# Editing an antibody Fv against a PAAR motif protein

Target, a PAAR motif protein from Burkholderiaceae: MRDISGRDVAREGDTTDHGGTVTEGASDYTQLGIPVALDGHLVECPKCGGTYPIIATGSMTHKGKRVAYLGDKTACGAVLMRRV

Starting Fv, numbered sequentially along each chain: VH: QVQLQESGPGLVKPSQTLSLTCSFSGFKSPLSDMDVGWIRQPSGKGLEWLAHINSDDDKYYNPSLKSRLTISKDTSKNQVSLKITSVTAADTAVYFCARIIPLPRAFQSWGQGTLVTVSS VL: DIQMTQSTSSLSASVGDRVTITCRASQSITKWFNWYQQKPGKAVKLLIYWAYFLDSGVPSRFSGSGSGTDYTLTISSLQQEDFATYFCQQSYSNSPTFGQGTKLEIK

Predicted complex (target, then binder):
Amino acid sequence: MRDISGRDVAREGDTTDHGGTVTEGASDYTQLGIPVALDGHLVECPKCGGTYPIIATGSMTHKGKRVAYLGDKTACGAVLMRRV
Amino acid sequence: QVQLQESGPGLVKPSQTLSLTCSFSGFKSPLSDMDVGWIRQPSGKGLEWLAHINSDDDKYYNPSLKSRLTISKDTSKNQVSLKITSVTAADTAVYFCARIIPLPRAFQSWGQGTLVTVSS
Amino acid sequence: DIQMTQSTSSLSASVGDRVTITCRASQSITKWFNWYQQKPGKAVKLLIYWAYFLDSGVPSRFSGSGSGTDYTLTISSLQQEDFATYFCQQSYSNSPTFGQGTKLEIK
């Protein structure tokens, strides 16, 4: 599941460059059994001391919400990354 | 509980320098990781952004006031300061500090404000 | 500077009404747009950021929409505690600007 520039979808459990974690995903839309993250799904951020929504900018949608991809940012400025 | 509190002189004479301090308490993150801004509101009027300072220490000033404004951050004291030089009666306002969410640079957490009156 | 215009300075409504407040930017700001609430004697409160995200603790009767130059705040069923002044704000540029405010009063 990749966007037109080849970025893979973000998922619940993915990390950020702030050391944060994606805590939400669409239970009805999965990649390899893991819920895909959408616009507005929350990310805990230890660096910024709170929870912040993903701001998804891609064109793919699921039930009217944009699908998030690796490289998308949260409201605190963190960049989504694949869990190692 | 995250709290911001403005501190200022209350009364300042024309042509003097107005100095304001914003103190932060209850944060999970250090001030060095925060973006902070100053906004003012003259009595019965709207909100005017003055300046903000980012976590990387980049500073931004309202162009109409730029030459008179200085914003700084003292992470050892958990404080952000604003100075306004050469004040006039037009600088009479309530002054707020606020923490900024970087995207979309929204003022999320505001202090209660401190009134500054410029009077001879 | 990007100018933010709230065409209505004052608006009267009754508890239970659906209320819409509008704001127009002088150029496209692509959802770099926020709404604030201010009550007398209270701290200013962020309601909505990125045009449509509710800040934590904001009641679901508040919603935001819009794109480009035109943005709206909607209160689906007005409550007594919602009488306040509402400000829009752009953050598209490095010099944020606010609308003049719309005061929502009891009819």

All structures and binding outcomes here were predicted by computation, and none was measured.

## 1. Heavy-chain P104V and light-chain W32Y

Neither heavy-chain Pro104, in CDR-H3, nor light-chain Trp32, in CDR-L1, had a steady contact with the target. With both edits introduced, predicted binding improved greatly, and this variant became the working design.

Val104 packed against target Ala75 and formed a backbone-to-backbone hydrogen bond with it, while Tyr32 made no lasting contact. Heavy-chain Ile101 and Leu103 gained packing on target Cys76, and Leu103 traded its packing on target Ala75 for Gly77. Valine supplies a backbone NH that proline lacks, which may explain the gain, although the edits were not separated.

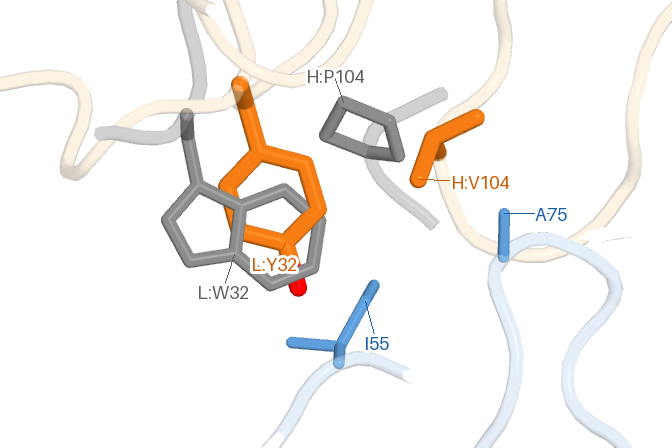
Heavy-chain P104V and light-chain W32Y, with old side chains gray, new ones orange, and target Ile55 and Ala75 blue. Each close-up shows one of several predicted models, with close polar atoms joined by dashes; the text follows the consensus of the predictions, so the two can differ.

## 2. Heavy-chain P102G and Q108E

In CDR-H3, Pro102 rested on target Cys76 and Gln108 grazed target Tyr52. When the edits were applied, computed binding stayed about flat, and they were not kept.

Glu108 hydrogen-bonded to target Tyr52, while Gly102 only brushed target Ala75 and Cys76. The new bond may have offset the lost packing, or neither mattered much.

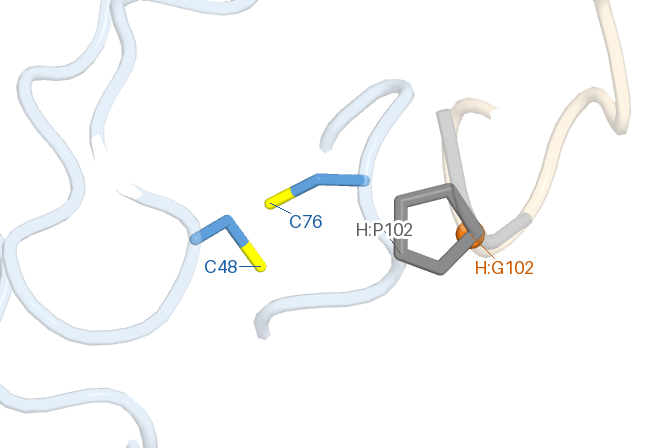
Heavy-chain P102G beside target Cys48 and Cys76.

## 3. Heavy-chain S29T and light-chain Y52F

Heavy-chain Ser29, in CDR-H1, hydrogen-bonded to the backbone of target Pro46, Lys47 and Gly49. Light-chain Tyr52, in CDR-L2, hydrogen-bonded to target Asp39. The variant was predicted to engage the target far less strongly than the working design did.

Thr29 kept the bonds to Lys47 and Gly49 but not Pro46. Phe52, lacking a hydroxyl, lost the bond to Asp39. That missing hydroxyl was a plausible cause, though threonine could have contributed.

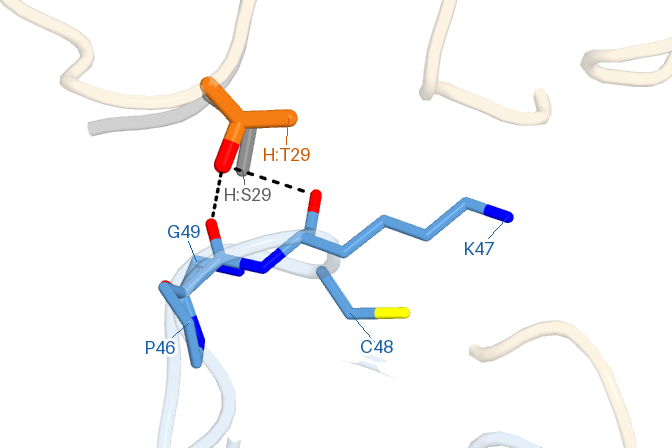
Heavy-chain S29T with target Pro46, Lys47, Cys48 and Gly49.

## 4. Heavy-chain R99Y and L103P, light-chain W50R

In CDR-H3, Arg99 hydrogen-bonded to the backbone of target Cys48. Leu103 lay against target Lys73, Cys76 and Gly77 and paired its backbone with that of Ala75. Light-chain Trp50, in CDR-L2, covered target Ile55. Per the model, these edits probably lowered affinity sharply.

The variant could not be placed reliably on the target, so its contacts were unknown. Proline may have broken the backbone pairing, but any of the edits could have been responsible.

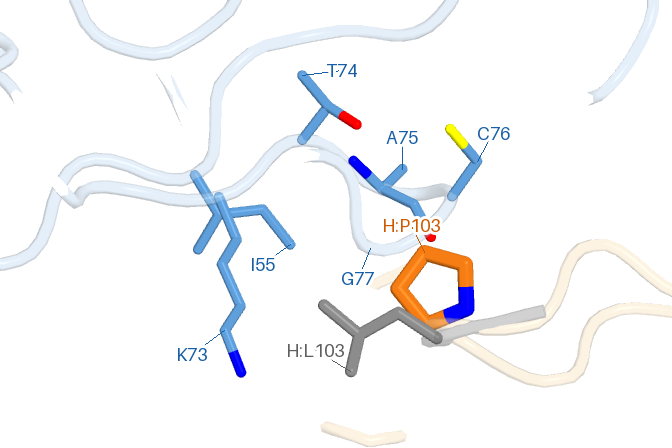
Heavy-chain L103P laid onto the working design's pose, near target Ile55 and Lys73 through Gly77.

## 5. Heavy-chain Q108I and light-chain Y52N

Heavy-chain Gln108 lightly touched target Tyr52, while the light-chain Tyr52 bonded to target Asp39. Introducing the pair weakened predicted binding.

Neither new residue held a contact. Asparagine can form hydrogen bonds but was probably too short to reach Asp39. The share due to Ile108 remained unclear.

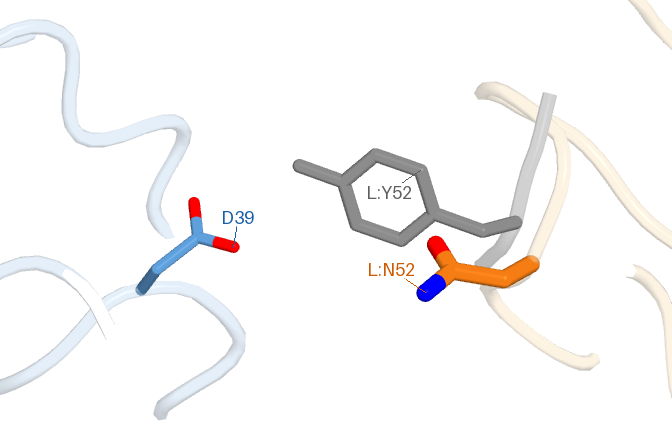
Light-chain Y52N beside target Asp39.

## 6. Heavy-chain L103D and light-chain Y52D

Aspartate replaced both heavy-chain Leu103, which lay along target Lys73 to Gly77, and light-chain Tyr52, the partner of target Asp39. With these edits applied, modelled binding went down.

Asp103 still touched target Cys76 and Gly77 but lost the Lys73 packing and the Ala75 backbone bond. Asp52 found no steady partner. Aspartate was probably too short for either role, and Asp39 may also have repelled it.

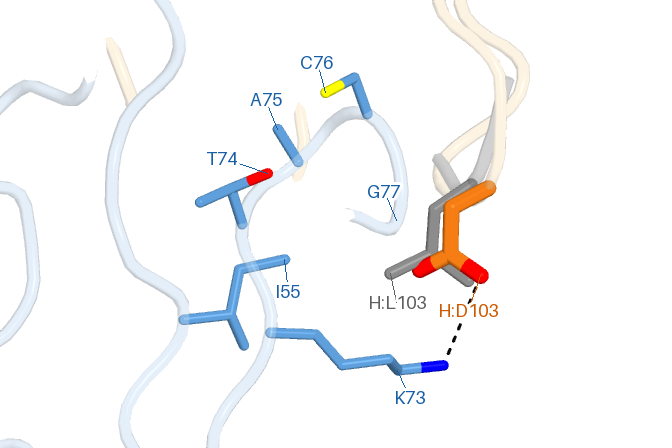
Heavy-chain L103D with target Ile55 and Lys73 through Gly77.

## 7. Heavy-chain I101M and L103V

Ile101 nestled against target Tyr52, Ala75 and Cys76, close to the backbone bond between Leu103 and Ala75. In the prediction, this variant engaged the target much less strongly than the working design.

Met101 retained only Ala75. Val103 touched target Ile55 and Lys73 but lost the backbone bond, and heavy-chain Ser29 lost its hydrogen bonds too. Despite some new packing by neighbouring residues, the reshaped CDR-H3 may have shifted the heavy chain unfavorably.

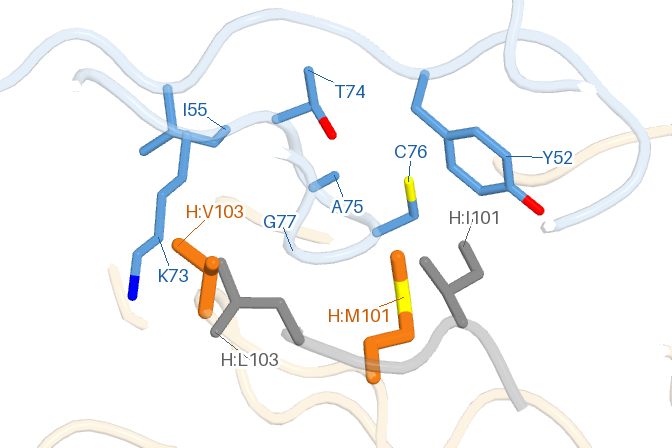
Heavy-chain I101M and L103V with target Tyr52, Ile55 and Lys73 through Gly77.

## 8. Heavy-chain R99K and L103K

Lysine replaced Arg99, which bonded to target Cys48, and Leu103, which contacted target Lys73 and Ala75 through Gly77. According to the model, affinity was probably little altered, and the working design stood.

Lys99 kept the Cys48 bond. Lys103 preserved leucine's contacts, including the backbone bond, and added target Ile55. Its long hydrocarbon stem apparently stood in for leucine.

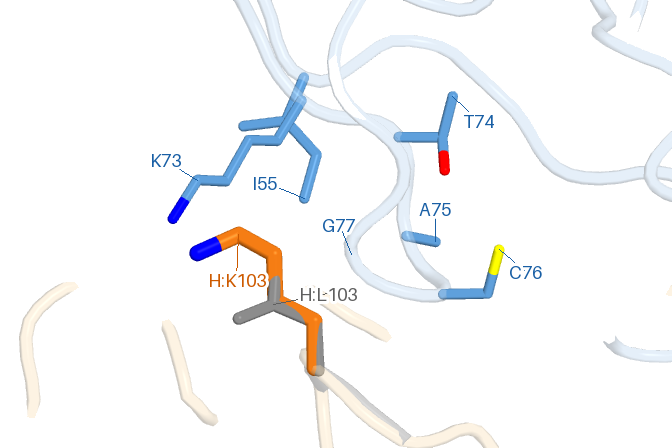
Heavy-chain L103K with target Ile55 and Lys73 through Gly77.

## 9. Heavy-chain I101Y and P102F, light-chain Y49I

Heavy-chain Ile101 touched target Tyr52, Ala75 and Cys76, and Pro102 also met Cys76. Light-chain Tyr49, a framework residue, lay against target Pro53 and Ala75. Once the edits were introduced, predicted binding weakened greatly.

No dependable bound arrangement emerged. The aromatic rings may have overcrowded CDR-H3, but their effect could not be separated from the loss of Tyr49.

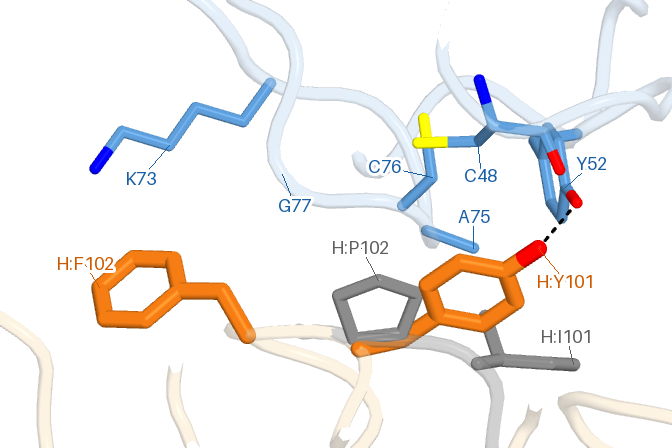
Heavy-chain I101Y and P102F with target residues including Tyr52, Ala75 and Cys76.

## 10. Heavy-chain D33N and light-chain A51T

Heavy-chain Asp33, in CDR-H1, leaned on target Lys47, while light-chain Ala51, in CDR-L2, had no persistent contact. Applying the edits sent computed binding up, and both entered the working design.

Asn33 kept the packing and added a hydrogen bond to the Lys47 backbone, plausibly because its amide can donate one where aspartate cannot. Heavy-chain Lys28 gained packing on target Gly49, while Ser29 gave up its bonds to target Pro46 and Gly49. Thr51 made no steady contact, though it could have helped indirectly.

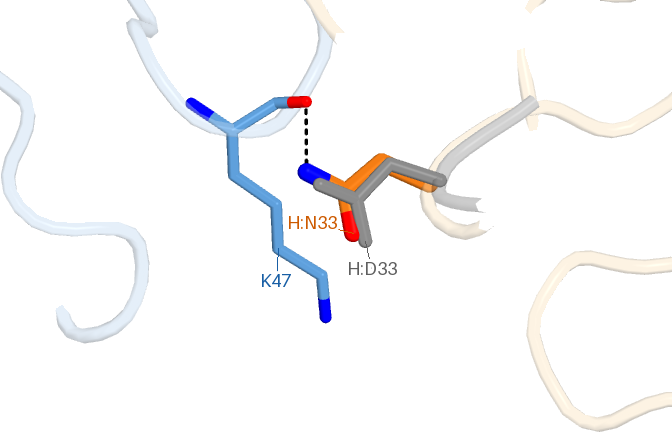
Heavy-chain D33N beside target Lys47.

## 11. Heavy-chain N33D and V104P, light-chain T51A

These edits restored starting residues. Heavy-chain Asn33 and Val104 had bonded to target Lys47 and Ala75 respectively, and light-chain Thr51 had no steady partner. The variant was expected to engage the target far less strongly than the working design.

Both hydrogen bonds vanished, along with the packing of heavy-chain Ile101 and Leu103 on target Cys76. Light-chain Tyr32 was still present, suggesting that Val104 was the more important edit in variant 1.

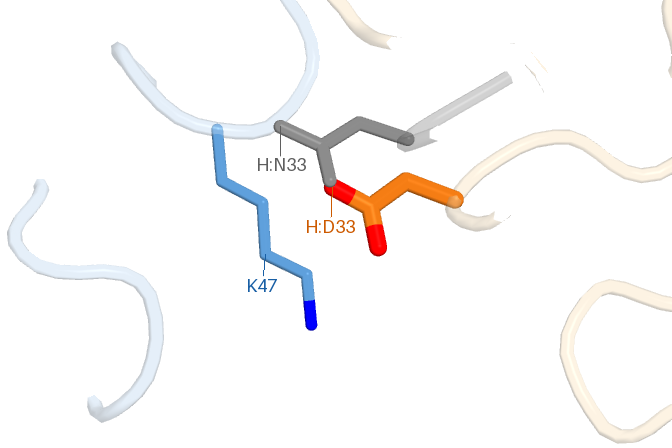
Heavy-chain N33D beside target Lys47.

## 12. Heavy-chain S55D, D56K and P102G

Ser55 and Asp56, in CDR-H2, had no stable contacts, while Pro102 rested on target Cys76. Per the model, the edits probably boosted affinity, and all three were carried forward.

Asp55 formed a salt bridge with target Lys47, and Lys56 found no partner. Gly102 only skimmed target Ala75 and Cys76, and heavy-chain Leu103 lost its Cys76 packing. Since P102G had been part of a neutral pair in variant 2, the salt bridge was the likeliest explanation, though it was not isolated.

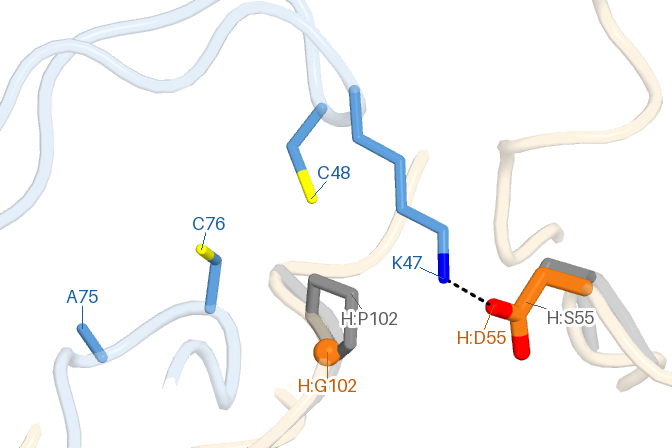
Heavy-chain P102G and S55D with target Lys47, Cys48, Ala75 and Cys76.

## 13. Heavy-chain D55S and L103F

Asp55 paired with target Lys47, while Leu103 touched target Lys73 and Gly77 and bonded to Ala75. With these edits introduced, modelled binding weakened severely.

The predicted complex was too uncertain to assign contacts. Serine removed the charge needed for the salt bridge, and phenylalanine may have fitted poorly where flexible lysine had been tolerated.

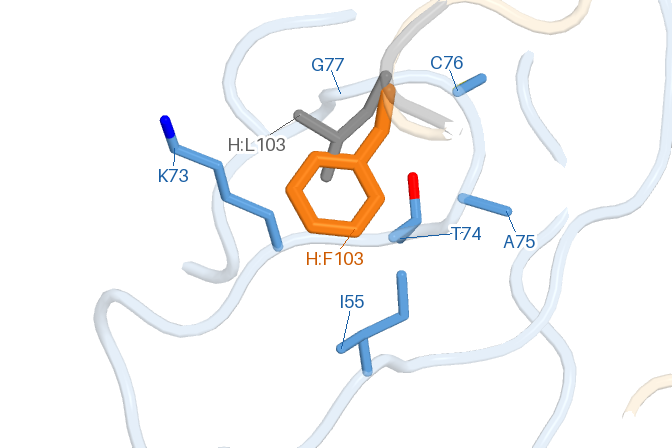
Heavy-chain L103F laid onto the working design's pose, near target Ile55 and Lys73 through Gly77.

## 14. Heavy-chain Q108E, light-chain T30G and K31N

Heavy-chain Gln108 grazed target Tyr52. Light-chain Thr30 and Lys31, in CDR-L1, held no steady contacts. When the edits were applied, predicted binding went down.

Glu108 hydrogen-bonded to and packed against target Tyr52, while Gly30 and Asn31 gained no partners. The contacts did not explain the decline.

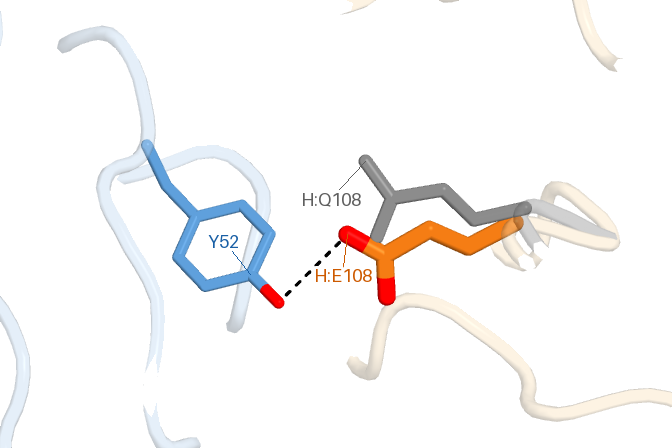
Heavy-chain Q108E beside target Tyr52.

## 15. Heavy-chain D55E and R99Y, light-chain F53L

Heavy-chain Asp55 and Arg99 held target Lys47 and Cys48 respectively. Light-chain Phe53, in CDR-L2, spanned target Gly40 and Pro53. As modelled, the variant engaged the target far less strongly than the working design.

Glu55 kept the salt bridge, Tyr99 bonded to target Tyr52 instead of Cys48, and Leu53 reached only Pro53. Losing the Cys48 bond, the Gly40 packing or both probably accounted for the drop.

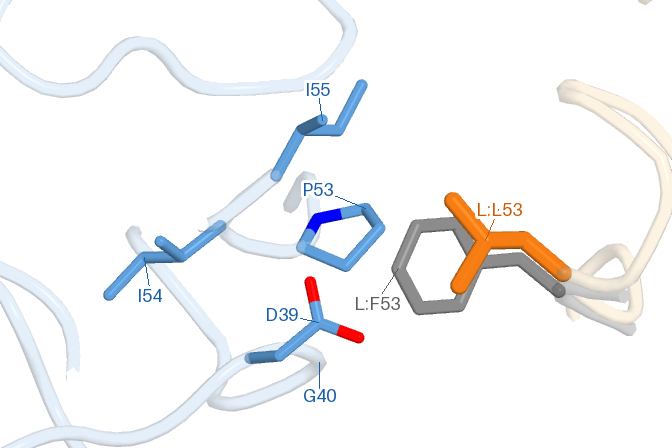
Light-chain F53L with target Asp39, Gly40 and Pro53 through Ile55.

## What this target wants from a binder

Variant 12 was the best overall, with far better predicted binding than the start. It carried heavy-chain D33N, S55D, D56K, P102G and P104V, and light-chain W32Y and A51T.

Final sequence: VH: QVQLQESGPGLVKPSQTLSLTCSFSGFKSPLSNMDVGWIRQPSGKGLEWLAHINDKDDKYYNPSLKSRLTISKDTSKNQVSLKITSVTAADTAVYFCARIIGLVRAFQSWGQGTLVTVSS VL: DIQMTQSTSSLSASVGDRVTITCRASQSITKYFNWYQQKPGKAVKLLIYWTYFLDSGVPSRFSGSGSGTDYTLTISSLQQEDFATYFCQQSYSNSPTFGQGTKLEIK

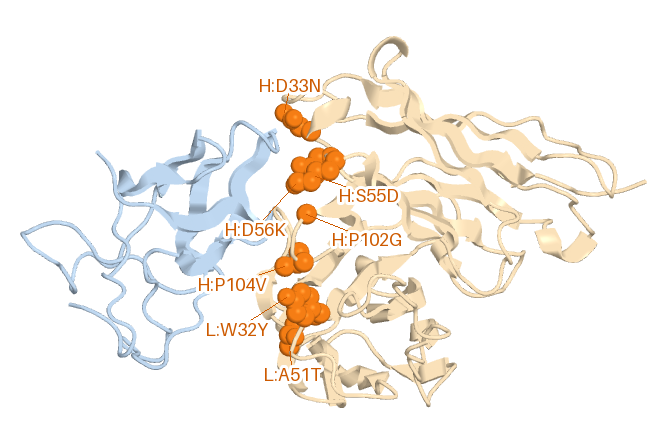
The final complex, with the target pale blue, the binder pale orange and side chains that differ from the start as orange spheres.

The predictions favored a CDR-H3 that paired its backbone with target Ala75 through heavy-chain positions 103 and 104. That meant leucine or lysine at 103 and valine at 104, with Ile101 packing alongside. Around target Lys47 and Cys48, they favored a heavy-chain amide at 33, an acid at 55, and arginine or lysine at 99, with Ser29 retained. Light-chain aromatics completed the interface: Tyr49, Trp50 and Phe53 covered the patch around target Pro53 and Ile55, and the light-chain Tyr52 hydroxyl reached target Asp39.

The predictions disfavored variants with heavy-chain proline at 103 or 104, aspartate or valine at 103, methionine at 101, or aromatics at 99 and 101 through 103, as well as every variant that replaced light-chain Tyr52. Because edits always came in groups, these preferences for individual positions remain inferences.